Student: The target is secretion regulating guanine nucleotide exchange factor: MICVLQISLMLFVCFTETGEIFFCGQNKDGQLGLGHTEDVTNFTLCSSLCGCPVIQVACGWDFTVILVGNGQIFSCGSNSFGQLGIPDISGRCIIPAMIKDKVINIAAGLRHAVAVTAENGSVFQWGIGMASQAKRMCQEKNIPSFLRAKEPCKVPGLENVKVRSVASGSHHVVSLTEDGDLYVWGNNKHKQLLSKDSVVLEPQKIEAHYFEGEKIRRIWSGWTHLVVQQVGSIGS

The starting minibinder is: MEKILIYPKDFNNPDETGTLTSEENSLTVRFNLSDFSKEEREEKKKKLEIMLPAAKKFLTEKTGRDWKVSLKMDEDGIITIEIR

A model of the two together, with the target as the first chain:
């Protein structure tokens, strides 16, 4: 029986009631982690993860990040922008060694990825896709180093909060703290980040008045928009 | 009651996360590719067109239900996939 069917731009994922995971999709960059570069046009059982339960799959333009039950991350696909988070480009699923804490949540954009750690709620980002776009949009030449990292880099400006989840568009990131607050960064071309700036280079807290003082419970992101679910009024 | 808010407030091209559960009857997914070249949009559209029959076949086999799938792309580069 089908438990969940997840559709992304690059691949389709099905989780079954018995814990099986099936994939089909584009694979010319090896983003399916199967050891070859042929597209897979029929759903194929993912047995190559060696029985590790898959918790979450995040898809970029040409790469995949996979979070498994022990808090480890695998990445597969293109690394031309450092989006795999390590210098090895052999096409294997590779665990980013720079994150020493258990990962609980992941997201991926066009050519970047983001991870949230369990113990401190820290956010790590890698891949330079957002830095490249920021340079084209912004006359400032001083792009923060975390946007240029090709290995997991701790995102600054979040030291006093604990992040519990992240979502990513093509060139933006939204983070949700344990206290129900949002911090955002990246491309704001479509005004999706609730900021007056056209590009947000470091995490910026969304002011509570945008949500009438209500806290945010869950977040999602499209490629160019943001969706939030807030705690509603009592008694409804 | 919980509220769902979408930003920007312009609803021209709302997206869903692309997830269908066993208790749902349909899914609509939209991808905004307006920032990509026309050639890149067409390449992605063609690859999705090849994958959707596989999704229909897989869903039909696993659920026993006859699913219908469709894909459209508008002139602005918004791809819409419907599964029902």
């Amino acid at each position: 029986m089908i438990c969940v069917l997840q559709i992304s731009l690059m691949l389709f994922v099905c989780f079954t009631e018995t814990g099986e995971i099936f994939f089909c999709g584009q694979n010319k960059d090896g983003q399916l982690g199967l050891g070859h570069t042929e597209d897979v046009t029929n759903f194929t059982l993912c047995s190559s993860l060696c029985g590790c339960p898959v918790i979450q799959v995040a898809c970029g333009w040409d790469f995949t990040v996979i979070l498994v039950g022990n808090g480890q991350i695998f990445s597969c696909g293109s690394n031309s922008f450092g989006q795999l988070g390590i210098p090895d480009i052999s096409g294997r699923c590779i665990i980013p060694a720079m994150i020493k804490d258990k990962v609980i949540n992941i997201a991926a954009g066009l050519r970047h990825a983001v991870a949230v750690t369990a113990e401190n709620g820290s956010v790590f980002q890698w891949g330079i896709g957002m830095a490249s776009q920021a340079k084209r949009m912004c006359q400032e030449k001083n792009i923060p180093s975390f946007l240029r990292a090709k290995e997991p880099c701790k995102v600054p400006g979040l030291e006093n909060v604990k992040v519990r989840s992240v979502a990513s568009g093509s060139h933006h990131v939204v983070s949700l703290t344990e206290d129900g607050d949002l911090y955002v960064w990246g491309n704001n071309k479509h005004k999706q980040l609730l900021s007056k700036d056209s590009v947000v280079l470091e995490p910026q807290k969304i002011e509570a008045h945008y949500f009438e003082g209500e806290k945010i419970r869950r977040i999602w992101s499209g490629w160019t928009h943001l969706v939030v679910q807030q705690v509603g009024s009592i008694g409804s | 009651m919980e509220k769902i808010l979408i930003y920007p407030k312009d609803f021209n091209n709302p997206d869903e996360t692309g997830t269908l559960t066993s208790e749902e009857n349909s899914l609509t997914v939209r991808f905004n590719l307006s920032d990509f070249s026309k050639e890149e949009r067409e390449e992605k559209k063609k690859k999705l067109e090849i994958m959707l029959p596989a999704a229909k076949k897989f869903l039909t086999e696993k659920t026993g239900r006859d699913w219908k799938v469709s894909l459209k792309m508008d002139e602005d580069g918004i791809i819409t996939i419907e599964i029902r």

All structures and outcomes here are computed predictions, not measurements.

Does L5E+L20F+I50V strengthen or weaken the complex with the target?

Tutor: It is predicted to weaken it, so the parent sequence stays. In the binder's first strand, L5 pairs its backbone with target V228 and rests against V228 and Q230. Glutamate trades these contacts for target V227, while binder I4 takes over the pairing, suggesting that the strand slips. Binder F20 and V50 largely preserve the old contacts.

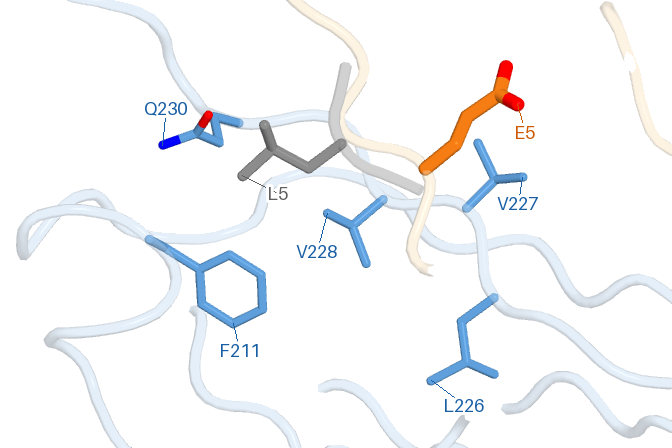
L5E near target V227, V228 and Q230, with the old side chain gray, the new one orange and target residues blue. The close-ups each come from a single predicted structure, whose polar contacts are dashed; only those that persist from model to model count as bonds in the text.

Student: Is the P8Y+T19Y+M51V variant expected to keep, gain or lose binding?

Tutor: Likely to lose binding. In the parent sequence, loop residue P8 meets target Q192 and H225, helix residue M51 covers target L11, F12 and G25, and T19 makes little contact. The variant cannot be placed reliably, so contacts cannot explain the loss.

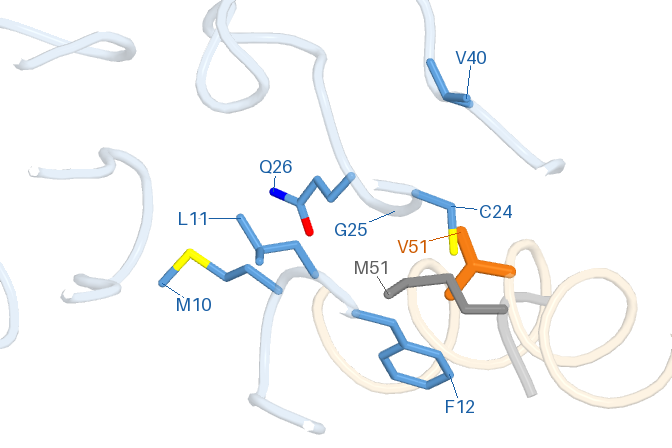
M51V beside target L11, F12 and G25.

Student: Does T17M+T19N+I50Q reduce the binder's affinity?

Tutor: No, predicted affinity seems steady, and the parent sequence stays. Binder M17 loses target W220 and binder Q50 only grazes target T41, while N19, in the binder's second strand, settles against target V4 and Q6. These changes may offset one another.

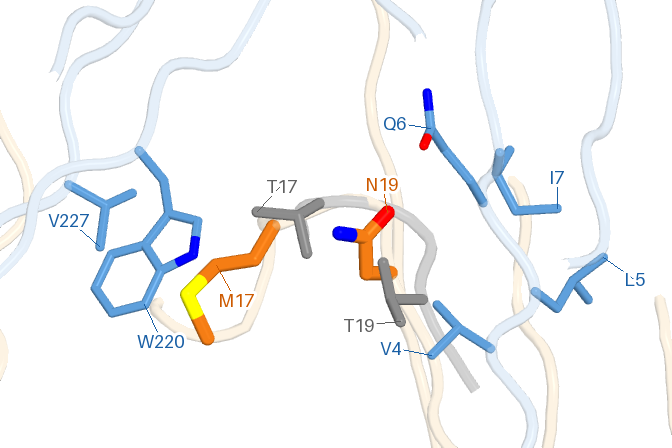
T19N and T17M near target V4, Q6 and W220.

Student: If the binder carried M1Q+L33Y+T63V, would binding get stronger?

Tutor: No, it is expected to weaken instead. Beforehand, binder M1 makes a backbone hydrogen bond with target G232, L33 touches target L9, and T63 brushes target I2. The variant's placement is too uncertain to show which mutation matters.

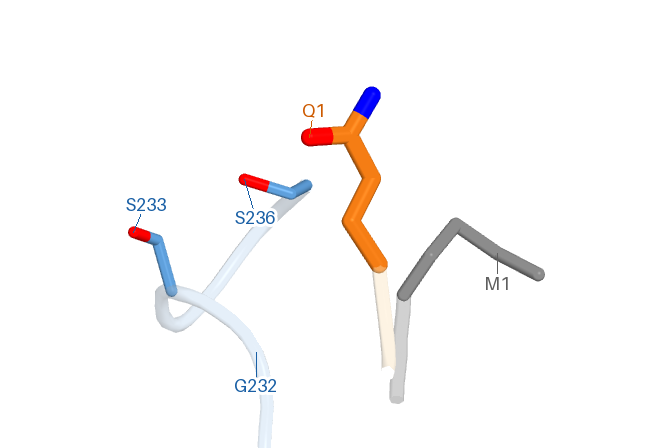
M1Q near target G232 and S233.

Student: Does Y7F+T19I+F58L strengthen or weaken the complex?

Tutor: It strengthens the modelled complex, and this becomes the parent sequence. Without the hydroxyl, binder F7 loses target Q192 but keeps L194, F211 and the backbone bond to L226, so a purely nonpolar ring may suit that patch. Binder I19 gains target Q6, and L58 on the helix keeps target C14, F22 and F43 while releasing I2. No single mutation can take the credit.

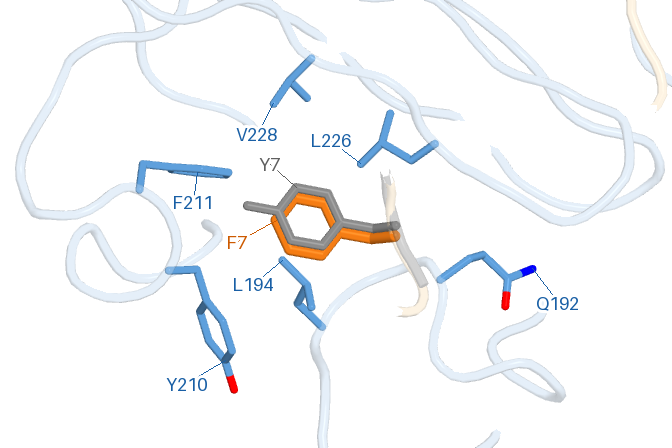
Y7F among target Q192, L194 and F211.

Student: Should M1G+D15N+E16S keep, gain or lose binding?

Tutor: It is predicted to gain binding, and all three mutations carry forward. Binder loop residue E16 has no stable partner, whereas S16 hydrogen-bonds to the backbone of target S221 and meets G222 and W223. Binder N15 loosens its hold on target W223, and position 1 remains peripheral. A small, uncharged residue may fit this target loop better, though the mutations are not separated.

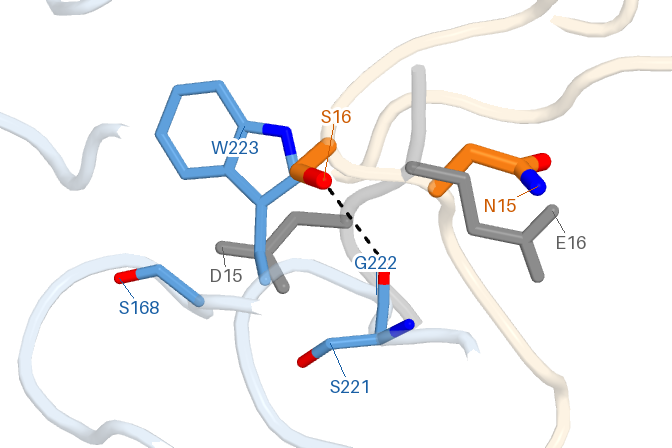
E16S and D15N near target S221, G222 and W223, with the old binder overlaid on the new pose.

Student: Does L5Q+I19T+G77A reduce affinity?

Tutor: No, computed affinity holds steady, and the parent sequence is retained. Unlike glutamate earlier, binder Q5 preserves the pairing with target V228, adding hydrogen bonds to Q230 and the Y210 backbone. Binder T19 eases away from target Q6, A77 has no lasting contact, and S16 loses its bond to target S221.

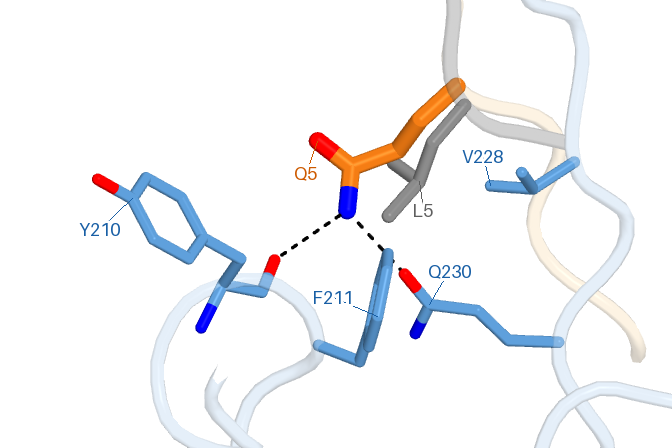
L5Q beside target Y210, V228 and Q230.

Student: With F11R+L48Q+I81R, would binding get stronger?

Tutor: No, it is predicted to weaken greatly. Binder R11 still touches target H225, but helix position 48 leaves target F12 and strand position 81 leaves target I7, both bonding to nearby target backbone instead. Those bonds probably cannot repay the cost of stripping water from polar groups in a hydrophobic region.

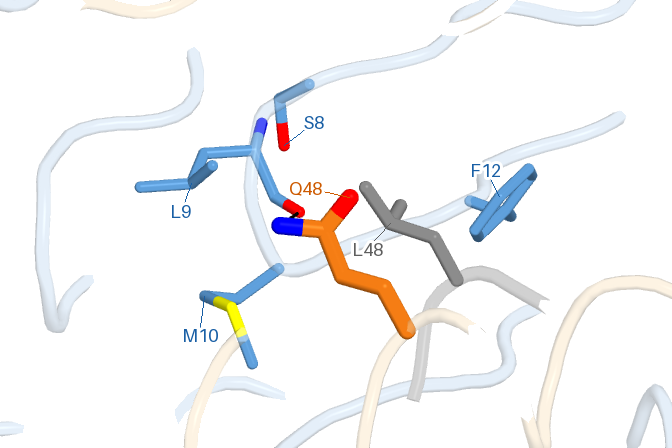
L48Q near target L9 and F12.

Student: Does F31L+K44Q+I83L strengthen or weaken the complex?

Tutor: It weakens the predicted complex sharply. In the binder's third strand, L31 keeps target L9 but loses S8. Helix residue Q44 exchanges packing against target L9 and W61 for a hydrogen bond to Q26, while binder L83 gains target I7. Lost packing may contribute, as may the broken salt bridge between binder K62 and target E20.

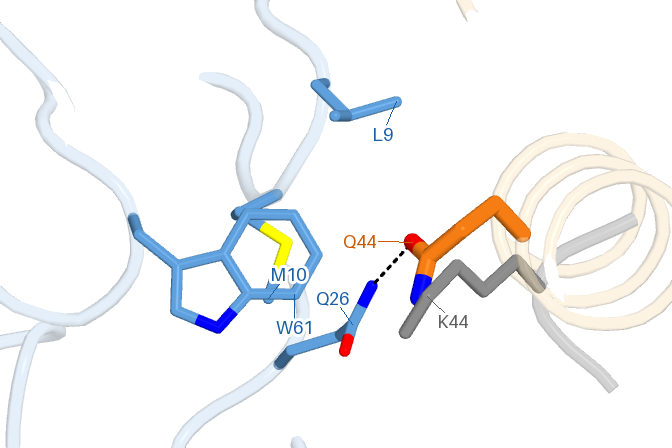
K44Q near target L9, Q26 and W61.

Student: Is E2W+N15W+V29L expected to keep, gain or lose binding?

Tutor: Likely to lose a great deal. Near the binder's N-terminus, E2 forms a salt bridge with target R217 and a hydrogen bond with Q229; tryptophan loses both. Its new packing apparently fails to compensate, as does that of binder W15 against target W61 and W223. Binder L29 keeps target I7.

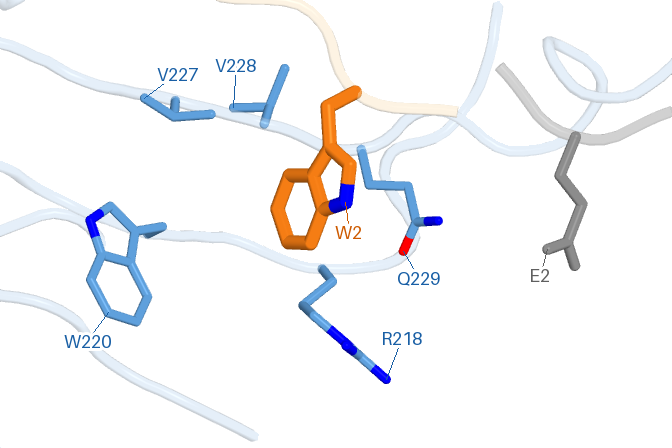
E2W near target V227, V228 and Q229, with the old binder overlaid on the new pose.

Student: Does L5Q+T17N reduce affinity?

Tutor: Yes, modelled affinity decreases. Binder Q5 repeats its earlier hydrogen bonds, while loop position 17 gives up its bond to the backbone of target I7 and leans on S8. Since L5Q appears in a neutral variant, T17N is the likelier cause, although the accompanying mutations differ.

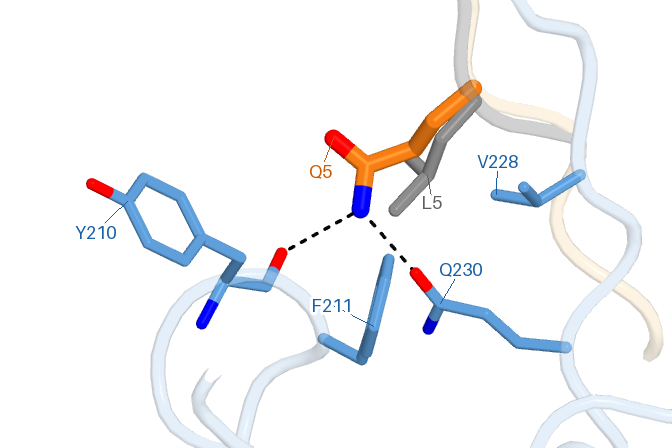
L5Q among target Y210, F211, V228 and Q230.

Student: If the binder carried F11S+T17N, would it bind more strongly?

Tutor: No, predicted binding is far weaker. Binder N17 again lacks the bond to target I7, and serine loses the contact that loop residue F11 makes with target H225. The steeper fall than with L5Q+T17N suggests that the aromatic ring matters.

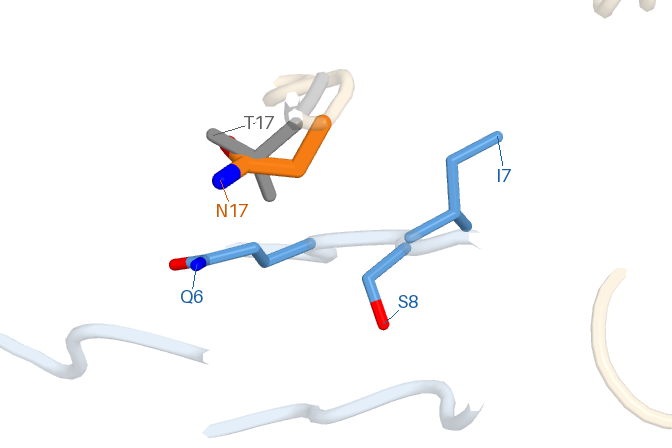
T17N beside target Q6, I7 and S8.

Student: Does E2D+F31Y strengthen or weaken the complex?

Tutor: It is expected to weaken it. Binder D2 retains the salt bridge with target R217, and Y31 adds hydrogen bonds to the backbone of target I7 and L9. Binder S16 loses its bond to target S221, but that also happens in a neutral variant, so the contacts offer no clear explanation.

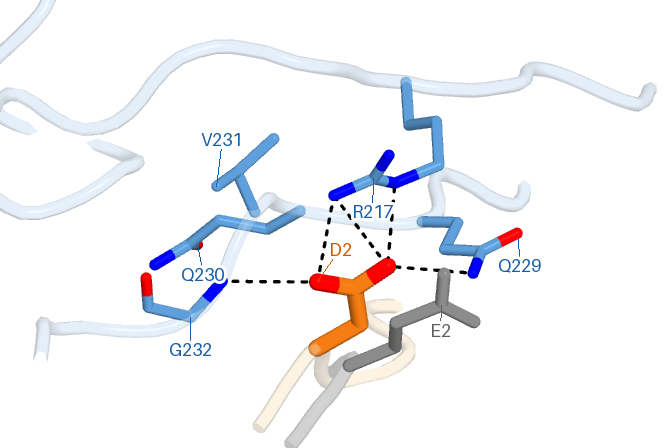
E2D near target R217, Q229 and G232.

Student: Would E2H+S16W+T17W keep, gain or lose binding?

Tutor: It is predicted to lose binding. Binder H2 drops the salt bridge with target R217, and the loop tryptophans replace hydrogen bonds to the backbone of target S221 and I7 with broader packing. Bulk seems a poor substitute for these polar links.

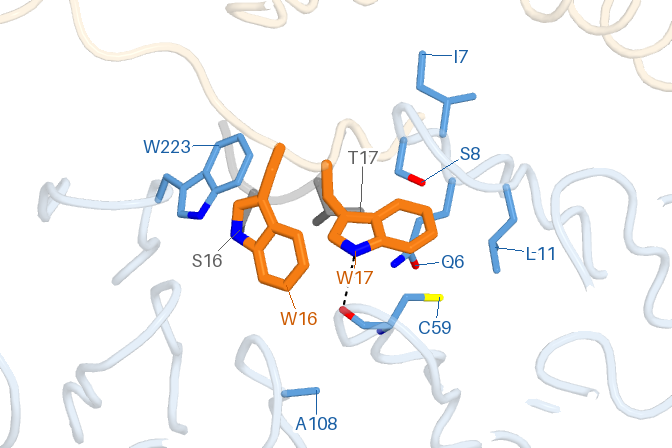
S16W and T17W near target Q6, S8, C59 and W223.

Student: Does I4E+F31L+A54R reduce affinity?

Tutor: Yes, computed affinity falls. Binder E4 and L31 keep their partners, and R54 on the helix adds hydrogen bonds to target T41 and N42. However, binder F36 loses target W61 and L52 loses target F12, which may outweigh the gains.

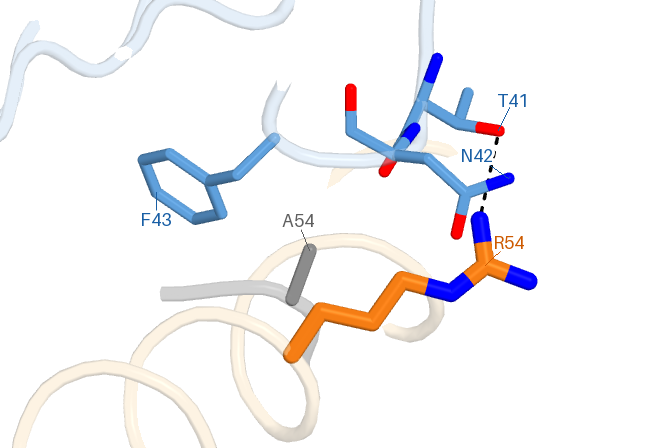
A54R beside target T41, N42 and F43.

Student: With P14T+I19T, would binding get stronger?

Tutor: Yes, it is predicted to get stronger, and this becomes the parent sequence. Binder T14 keeps proline's backbone hydrogen bond to target H225, while T19 only skims target Q6. Elsewhere, binder I4, L5 and P8 gain target W220, F211 and H190, respectively. Removing proline might let the loop and first strand settle, but its effect is not isolated.

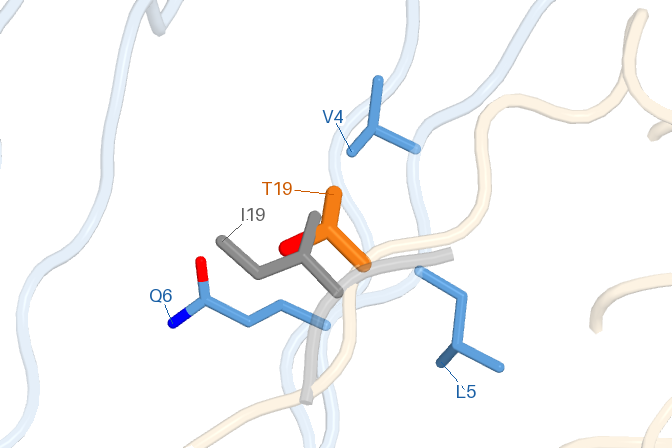
I19T beside target V4, L5 and Q6.

Student: Does E23Q+M51R+I81V strengthen or weaken the complex?

Tutor: Neither, by prediction, so the parent sequence stays. Binder Q23 still meets target I2, and V81 still meets target I7. Binder R51 preserves methionine's contacts with target F12, C24 and G25, perhaps through its hydrocarbon stem, and adds a bond to the target's L9 backbone.

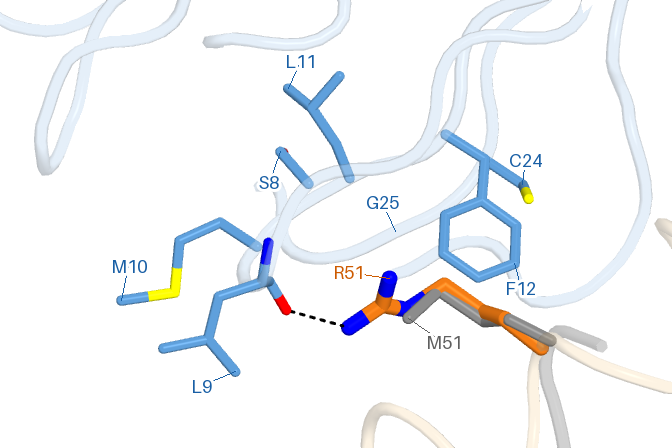
M51R among target L9, F12, C24 and G25.

Student: Which design is best overall?

Tutor: The one carrying M1G+Y7F+P14T+D15N+E16S+F58L, with position 19 back to threonine. It has a confidently modelled interface and is predicted to bind far better than the start: GEKILIFPKDFNNTNSTGTLTSEENSLTVRFNLSDFSKEEREEKKKKLEIMLPAAKKLLTEKTGRDWKVSLKMDEDGIITIEIR

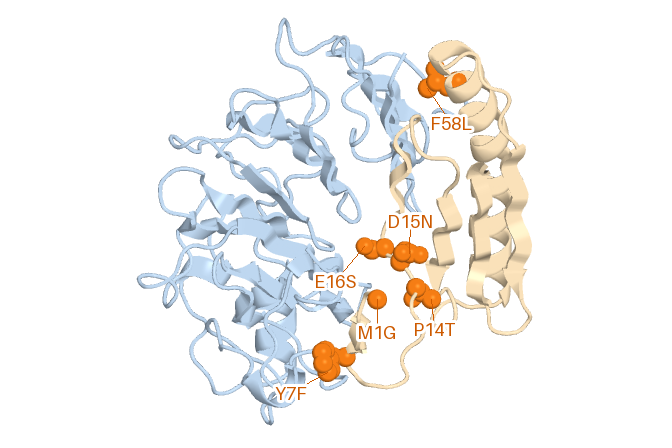
The final complex, with the target pale blue, the binder pale orange and side chains that differ from the start as orange spheres.

Student: What does this target want from a binder?

Tutor: The predictions favor backbone pairing along two target stretches: binder K3, L5 and F7 with target L226 to Q230, and binder G18, L20 and S22 with target C3 to I7. They also favor nonpolar cover: binder F7 on target L194 and F211, F11 on target H225, F31 on target I7 to L9, L48 on target F12, L58 on target C14 and F43, and isoleucine or valine at 81 on target I7. Around these, they favor glutamate at binder position 2 and small polar residues at 14 to 17.

Because mutations come in groups, individual preferences remain inferences. Still, the predictions argue against glutamate at binder position 5, tryptophans at 15 to 17, replacing F11 or F31, and trading hydrophobic packing at 48 and 81 for extra hydrogen bonds.